# Nanobody design against sporulation initiation phosphotransferase F

The target was sporulation initiation phosphotransferase F from Burkholderiaceae.

Target sequence: MTKRVLIADDDDDALSCLANLLTGLGHQVAQASSGVQALDVARQFAPEVVILDLGMSPMDGLSAARALRALPEGPAMLLVALTGWGQPQHHAMTQEAGFDIHLVKPVSIDQLGFILSMTQP

Starting nanobody, numbered sequentially rather than by an antibody scheme: QVQLVESGGGLVQAGDSLRLACAASGISISDYIMGWFRQAPGKEREYIARIQGPEDAAYYADSVKGRYTISRDNAKNTAYLQMNSLKPEDTANYYCAAVRPFAGGLTGEPLGYWGQGTQVTVSS

Folding the sequences together gives this model.
């Protein structure tokens, strides 16, 4: 089932790779290279799922999640943190910022597919 | 060993109500995102609802919003789906799922678990 997915990462190669995988699964993908751009894109794209790489900046990514939750469509979005941060205190931080799921890199295409099945367009 | 067992399905008439239960073992459901899905014959599995976090935040697919209520009883380790105003198009096999909110990395642990399903048939 096609979902509107916004992905955000300041690593252009990682962003392009993830976009290709999700498009190959049949989804509509919008890309952003920063938390500020992710928020701008989200207002127009109305994503059902947002995947944020927190490697850009802990404060920028956490602040972006809080801002996304404040949008009219925000409570309905599935917010996924995709990050190298694998400690319990990192999960507490992303949970408090409003992320639904915290994924520690690396992640498989099967894991992404499962997560995307948890929303409705 | 994690196991999710759905129950409460059956044959009902349009307009009826039905309550599904998903009894979990091998996990504490308070630590998971719990979800309900359904699959009608010849169709892909469809997301219905999820419940998550310490405040039991609930989210619903548009097709069931206002008619279905997801809940859970952490002491009984059981999730529920209350289905009201059932329609023939709600006929499907209903599945419970549990999803780790903190996962990934190089691990053998699955991201989530599926139940075996319980059939709901709504006749006109």

All structures and binding changes here were predicted by computation, and none was measured.

## 1. R50G/V99I/G105R

The binder's Arg50 grazed the target around Ala76 and Met118, Val99 rested on target Phe114 and Met118, and Gly105 shared a backbone hydrogen bond with target Val104. The variant was predicted to be very harmful, and the starting design remained the current lead. No reliable pose emerged, so the cause could not be traced.

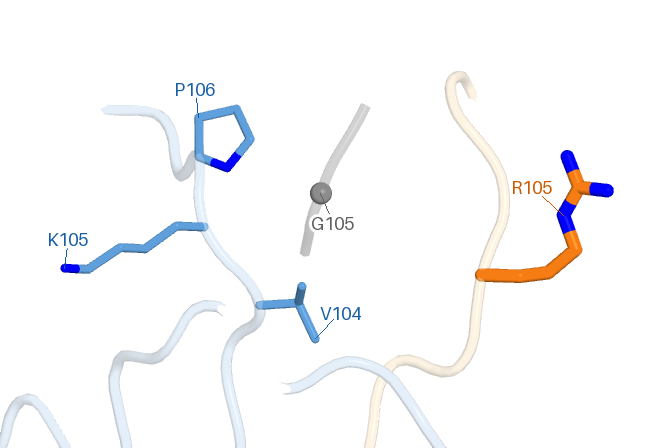
G105R, laid onto the earlier pose near target Val104, Lys105 and Pro106, with the old side chain gray, the new one orange and target residues blue. The close-ups each come from a single predicted structure, whose polar contacts are dashed; some don't hold up in repeat predictions, and the text doesn't count them.

## 2. R100I/G104L/L111W

In CDR3, Arg100 brushed target Ile101, Gly104 brushed target Val104 and Gln111, and Leu111 lay against target Gln111, Phe114 and Ile115. These substitutions were predicted to be very harmful together. The binding mode became uncertain, perhaps because leucine or tryptophan crowded the interface.

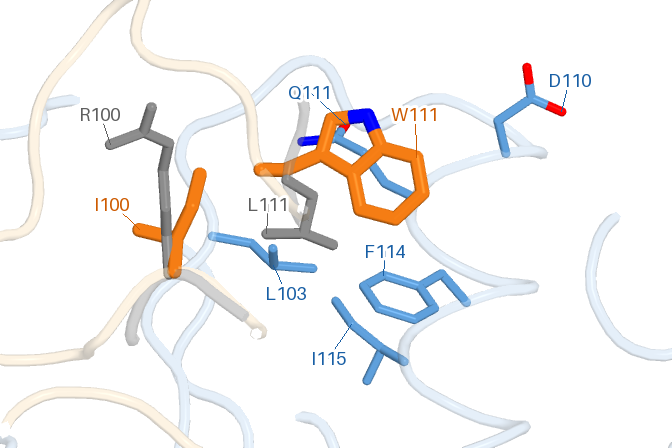
L111W and R100I, with target Leu103, Gln111, Phe114 and Ile115.

## 3. I33L/V99P/L111E

The binder's Ile33 touched target Ile101 and Met118, while Val99 and Leu111 both met target Phe114. The combination was predicted to be harmful. Leu33 kept only Met118, Pro99 added target Ile115, and Glu111 traded Ile115 for target Asp110. Binder residues 101 and 103 lost their backbone bonds to target His102. An acid probably suited this greasy patch poorly, though proline may also have distorted the loop.

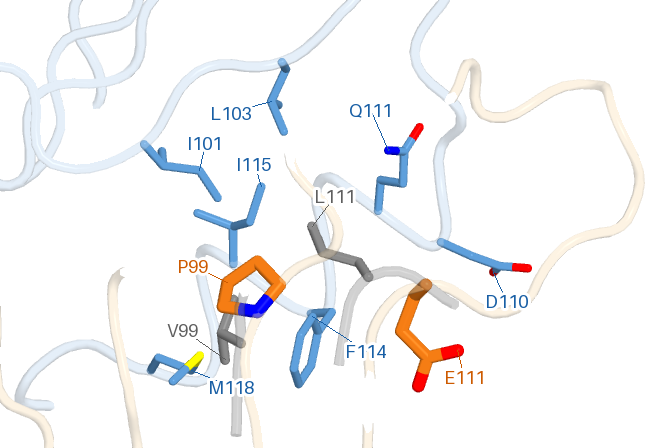
L111E and V99P, with target Asp110, Phe114, Ile115 and Met118.

## 4. P54S/F102Y/A103D

The binder's Pro54 skimmed target Gln95, Phe102 sat against target Gly86, His91 and His102, and Ala103 paired its backbone with target His102 and Val104. The predicted effect was very harmful. Ser54 made no lasting contact and Tyr102 left Gly86. Asp103 added a hydrogen bond to target Gln111, but the binder's Gly105 lost its bond to Val104. Stripping water from the aspartate may have cost more than its new bond repaid.

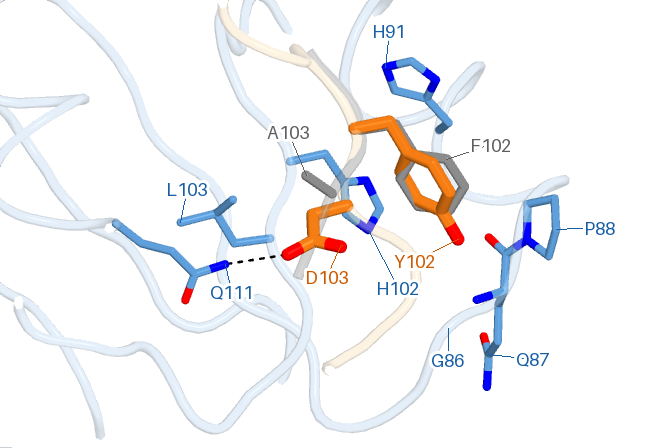
F102Y and A103D, with target Gly86, His91, His102 and Gln111.

## 5. Q52T/F102Y

Gln52 in CDR2 hydrogen-bonded to target Asp100, and Phe102 occupied its site by target His91. This pair was predicted to be harmful. Thr52 hardly reached Asp100, whereas Tyr102 bonded to the backbone of target Gly86 and touched target Val104. The binder's Ala61 also left target Gln120. With gains and losses mixed, the contacts gave no clear explanation.

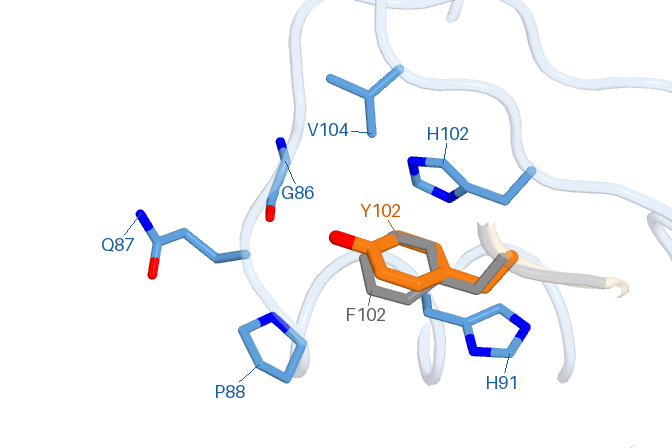
F102Y, with target Gly86, His91, His102 and Val104.

## 6. G108S/L111F

The binder's Gly108 had no stable partner, and Leu111 contacted target Gln111, Phe114 and Ile115. Predicted to be helpful, this variant became the current lead. Ser108 stayed free of the target, while Phe111 kept the leucine's partners and extended to target Ile101 and Leu103. The larger ring probably filled the hydrophobic patch better, although it was not tested without the serine.

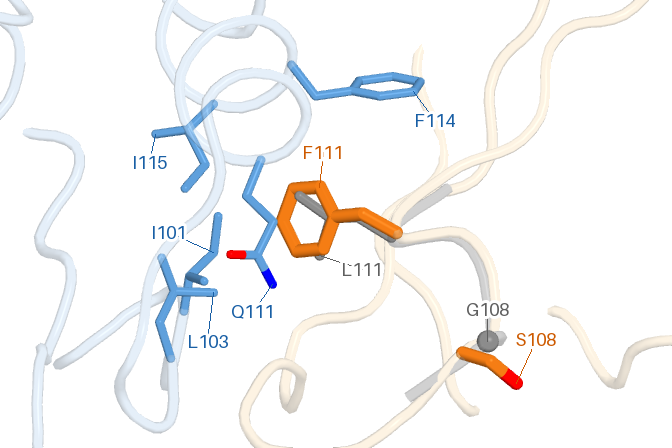
L111F and G108S, with target Ile101, Leu103, Phe114 and Ile115.

## 7. F102Y/A103Y

The binder's Phe102 lay by target Gly86, His91 and His102, and Ala103 held target His102 and Val104 through its backbone. The double substitution was predicted to be harmless but offered no gain, so the current lead stood. Tyr102 again bonded to Gly86, and Tyr103 kept the backbone pairing while leaning on target Gln111. Position 103 apparently had room for a ring.

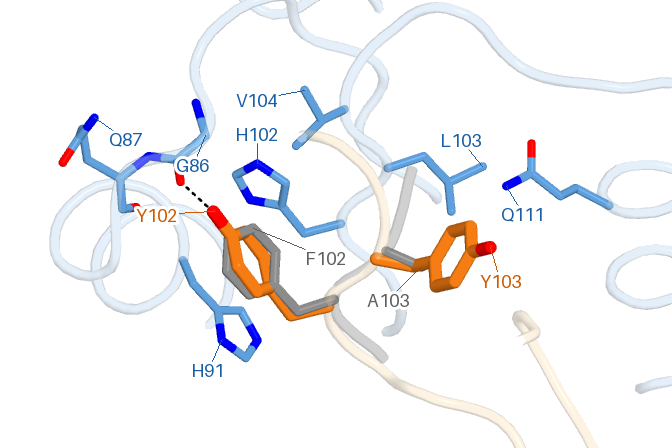
F102Y and A103Y, with target Gly86, His102, Val104 and Gln111.

## 8. F102Y/G105A/E109G

Alongside Phe102 at target His91, this variant changed Gly105, backbone-bonded to target Val104, and Glu109, which had no regular partner. It was predicted to be harmful. Tyr102 made its Gly86 bond, but neither Ala105 nor Gly109 engaged the target steadily. Glycine at 109 may have loosened CDR3, an effect the contacts could not confirm.

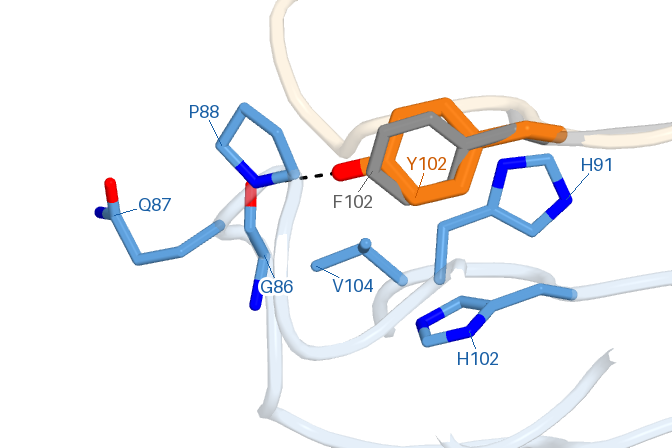
F102Y, with target Gly86, His91, His102 and Val104.

## 9. P101T/F102Y/G105A

The binder's Pro101 and Gly105 made backbone bonds to target His102 and Val104, respectively, and Phe102 touched target Gly86, His91 and His102. This set was predicted to be helpful and was carried forward. Thr101 kept the His102 bond, Tyr102 bonded to Gly86, and Ala105 nestled against Val104. The binder's Arg50 and Tyr59 gained bonds to the target backbone at Ala76 and Pro75.

Variant 8 shared F102Y and G105A, so the difference lay in adding Thr101, retaining Glu109, or both. Replacing proline frees a backbone NH and may have let the loop settle.

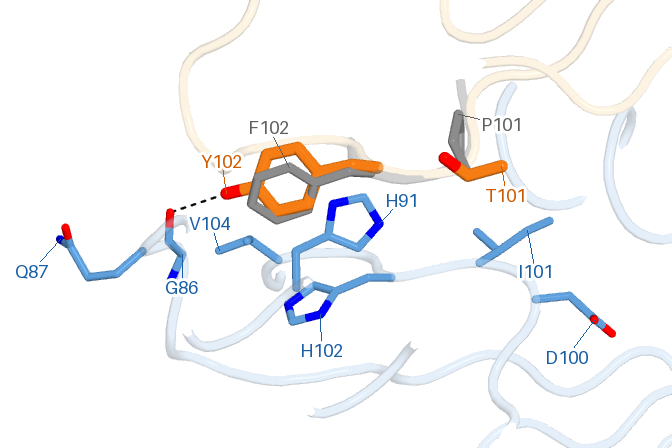
F102Y and P101T, with target Gly86, His91, His102 and Val104.

## 10. A103G/F111Y

The binder's Ala103 paired with the target strand, and Phe111 covered target Ile101, Leu103, Gln111, Phe114 and Ile115. The change was predicted to be very harmful. Gly103 preserved the pairing, but Tyr111 lost Ile101 and Phe114, and the binder's Tyr102 slipped off target Val104. The hydroxyl probably fitted the nonpolar patch badly, and glycine may have added unwanted flexibility.

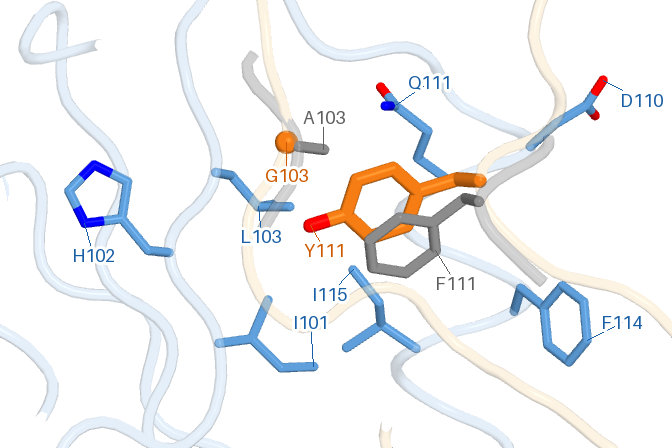
F111Y and A103G, with target Ile101, Leu103, Phe114 and Ile115.

## 11. Q52T/A57S

In CDR2, Gln52 still bonded to target Asp100, and Ala57 had no consistent contact. The pair was predicted to be helpful and gave the next current lead. Thr52 only grazed Asp100 and Ser57 stayed unengaged, while the binder's Arg50 gained target Leu78 and Ile33 lost target Met118. The contacts did not clearly explain the gain. Since Q52T also appeared in variant 5, its effect may have depended on the surrounding sequence.

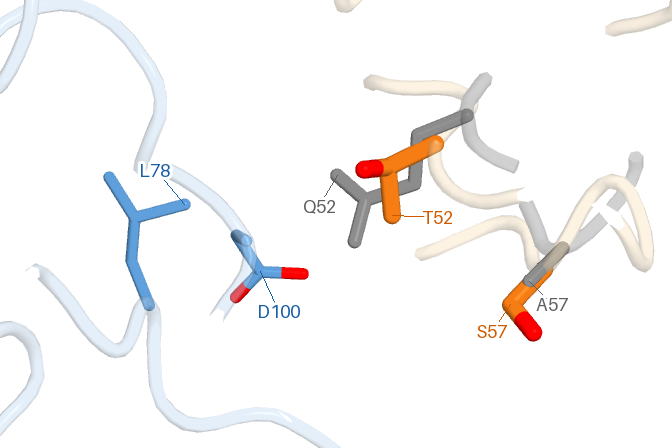
Q52T and A57S, with target Leu78 and Asp100.

## 12. G104P/F111Y

The binder's Gly104 lightly touched target Val104, and Phe111 spanned the patch from target Ile101 to Ile115. A very harmful effect was predicted. Pro104 remained marginal, and Tyr111 bonded to target Gln111 but gave up Ile101 and Leu103. The binder's Phe37, Tyr47 and Arg50 also lost contacts. As in variant 10, tyrosine seemed to draw the ring away from Ile101, though proline could have contributed by straining the loop.

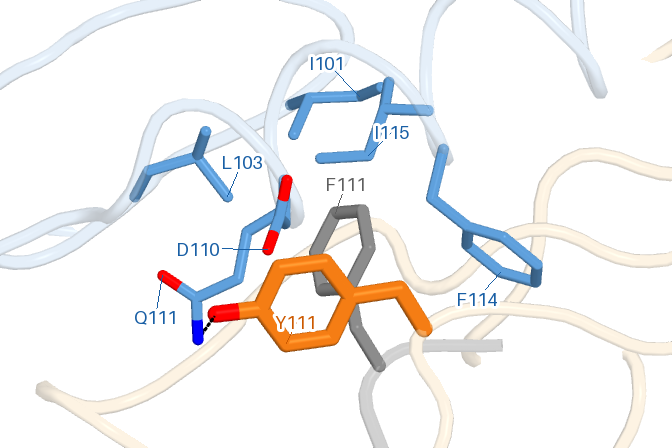
F111Y, with target Ile101, Leu103, Gln111 and Phe114.

## 13. R100P/A103F

The binder's Arg100 just reached target Ile101, and Ala103 made its backbone bonds to target His102 and Val104. This variant was predicted to be harmless, leaving the current lead in place. Pro100 stayed peripheral, and Phe103 kept the bonds and touched target Gln111. Gains elsewhere, such as Ile33 regaining target Met118, may have been offset by Phe111 losing target Ile101.

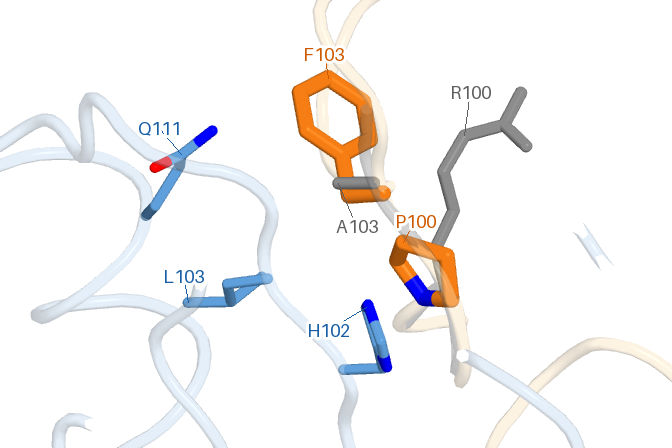
A103F and R100P, with target His102, Leu103 and Gln111.

## 14. R50I/Y102L

By now the binder's Arg50 bonded to the backbone of target Ala76 and Met118 and rested on target Leu78. Tyr102 bonded to target Gly86 and lay against His91, His102 and Val104. Replacing both was predicted to be very harmful, and no dependable pose was found. Neither aliphatic side chain could supply those hydrogen bonds, which may explain the loss.

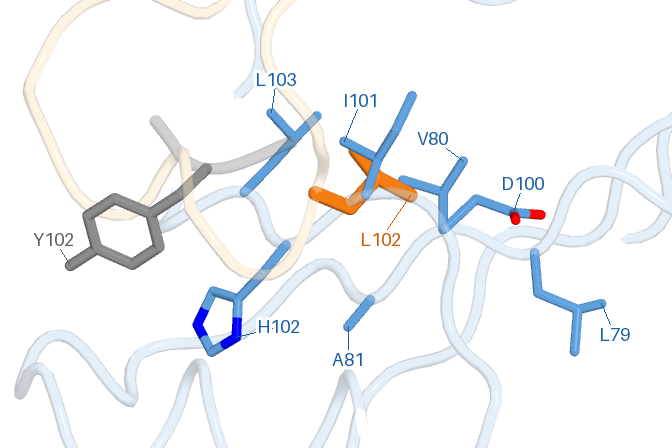
Y102L, laid onto the earlier pose, with target Asp100, Ile101, His102 and Leu103.

## 15. T52H/T101R/A105Y

The binder's Thr52 skimmed target Asp100, Thr101 made backbone bonds to target His91 and His102, and Ala105 touched target Val104. Together the substitutions were predicted to be harmful. His52 and Arg101 both bonded to Asp100, but Arg101 lost His91, and Tyr105 moved from Val104 to target Pro106. The bulkier residues may have unsettled CDR3 more than the new bonds helped.

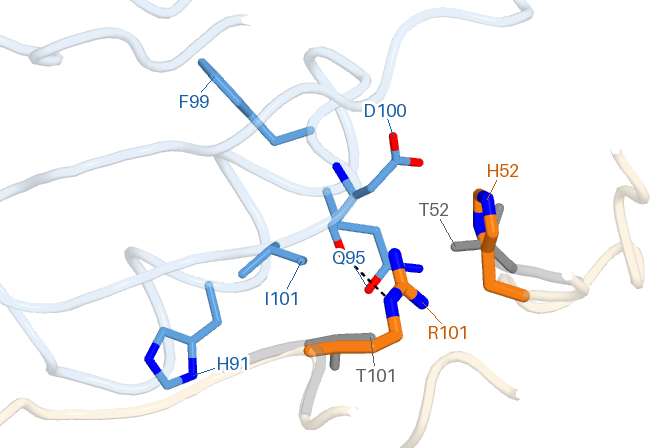
T101R and T52H, with target His91, Asp100 and Ile101.

## Best design and what the target favors

Variant 11 was the best overall, carrying Q52T/A57S/P101T/F102Y/G105A/G108S/L111F. It was predicted to bind far better than the start, with a confidently modelled interface.

Final sequence: QVQLVESGGGLVQAGDSLRLACAASGISISDYIMGWFRQAPGKEREYIARITGPEDSAYYADSVKGRYTISRDNAKNTAYLQMNSLKPEDTANYYCAAVRTYAGALTSEPFGYWGQGTQVTVSS

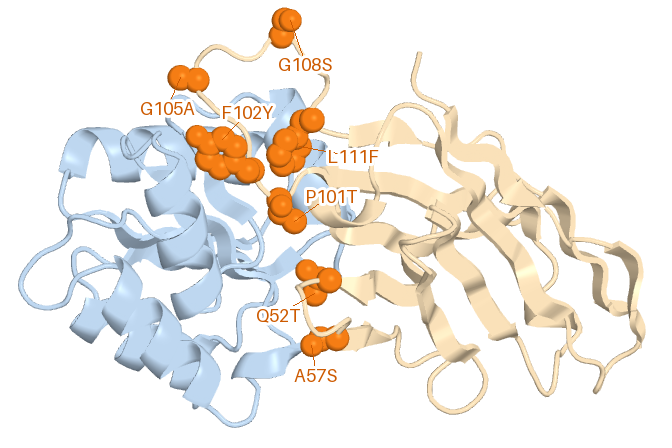
The final complex, with the target pale blue, the binder pale orange and side chains that differ from the start as orange spheres.

The predictions favored a CDR3 that paired its backbone with target His102 and Val104 through binder positions 101 and 103. Thr101, Tyr102 and Ala105 worked as a set, although tyrosine at 102 was not consistently an advantage. Position 103 accepted alanine or an aromatic ring.

The target's hydrophobic patch of Ile101, Leu103, Phe114 and Ile115 was best served by phenylalanine at binder position 111, with Val99 and Trp114 also covering Phe114. Nearby, the binder's Phe37 and Tyr47 lay against target Met118, while Arg50 and Tyr59 offered hydrogen bonds to the target backbone. A bond to target Asp100 appeared dispensable.

The predictions disfavored variants with glutamate, tyrosine or tryptophan at binder position 111, aspartate or glycine at 103, loss of Arg50 or Gly104, or a bulky residue at 105. Each came with other substitutions, so none was shown to be harmful on its own.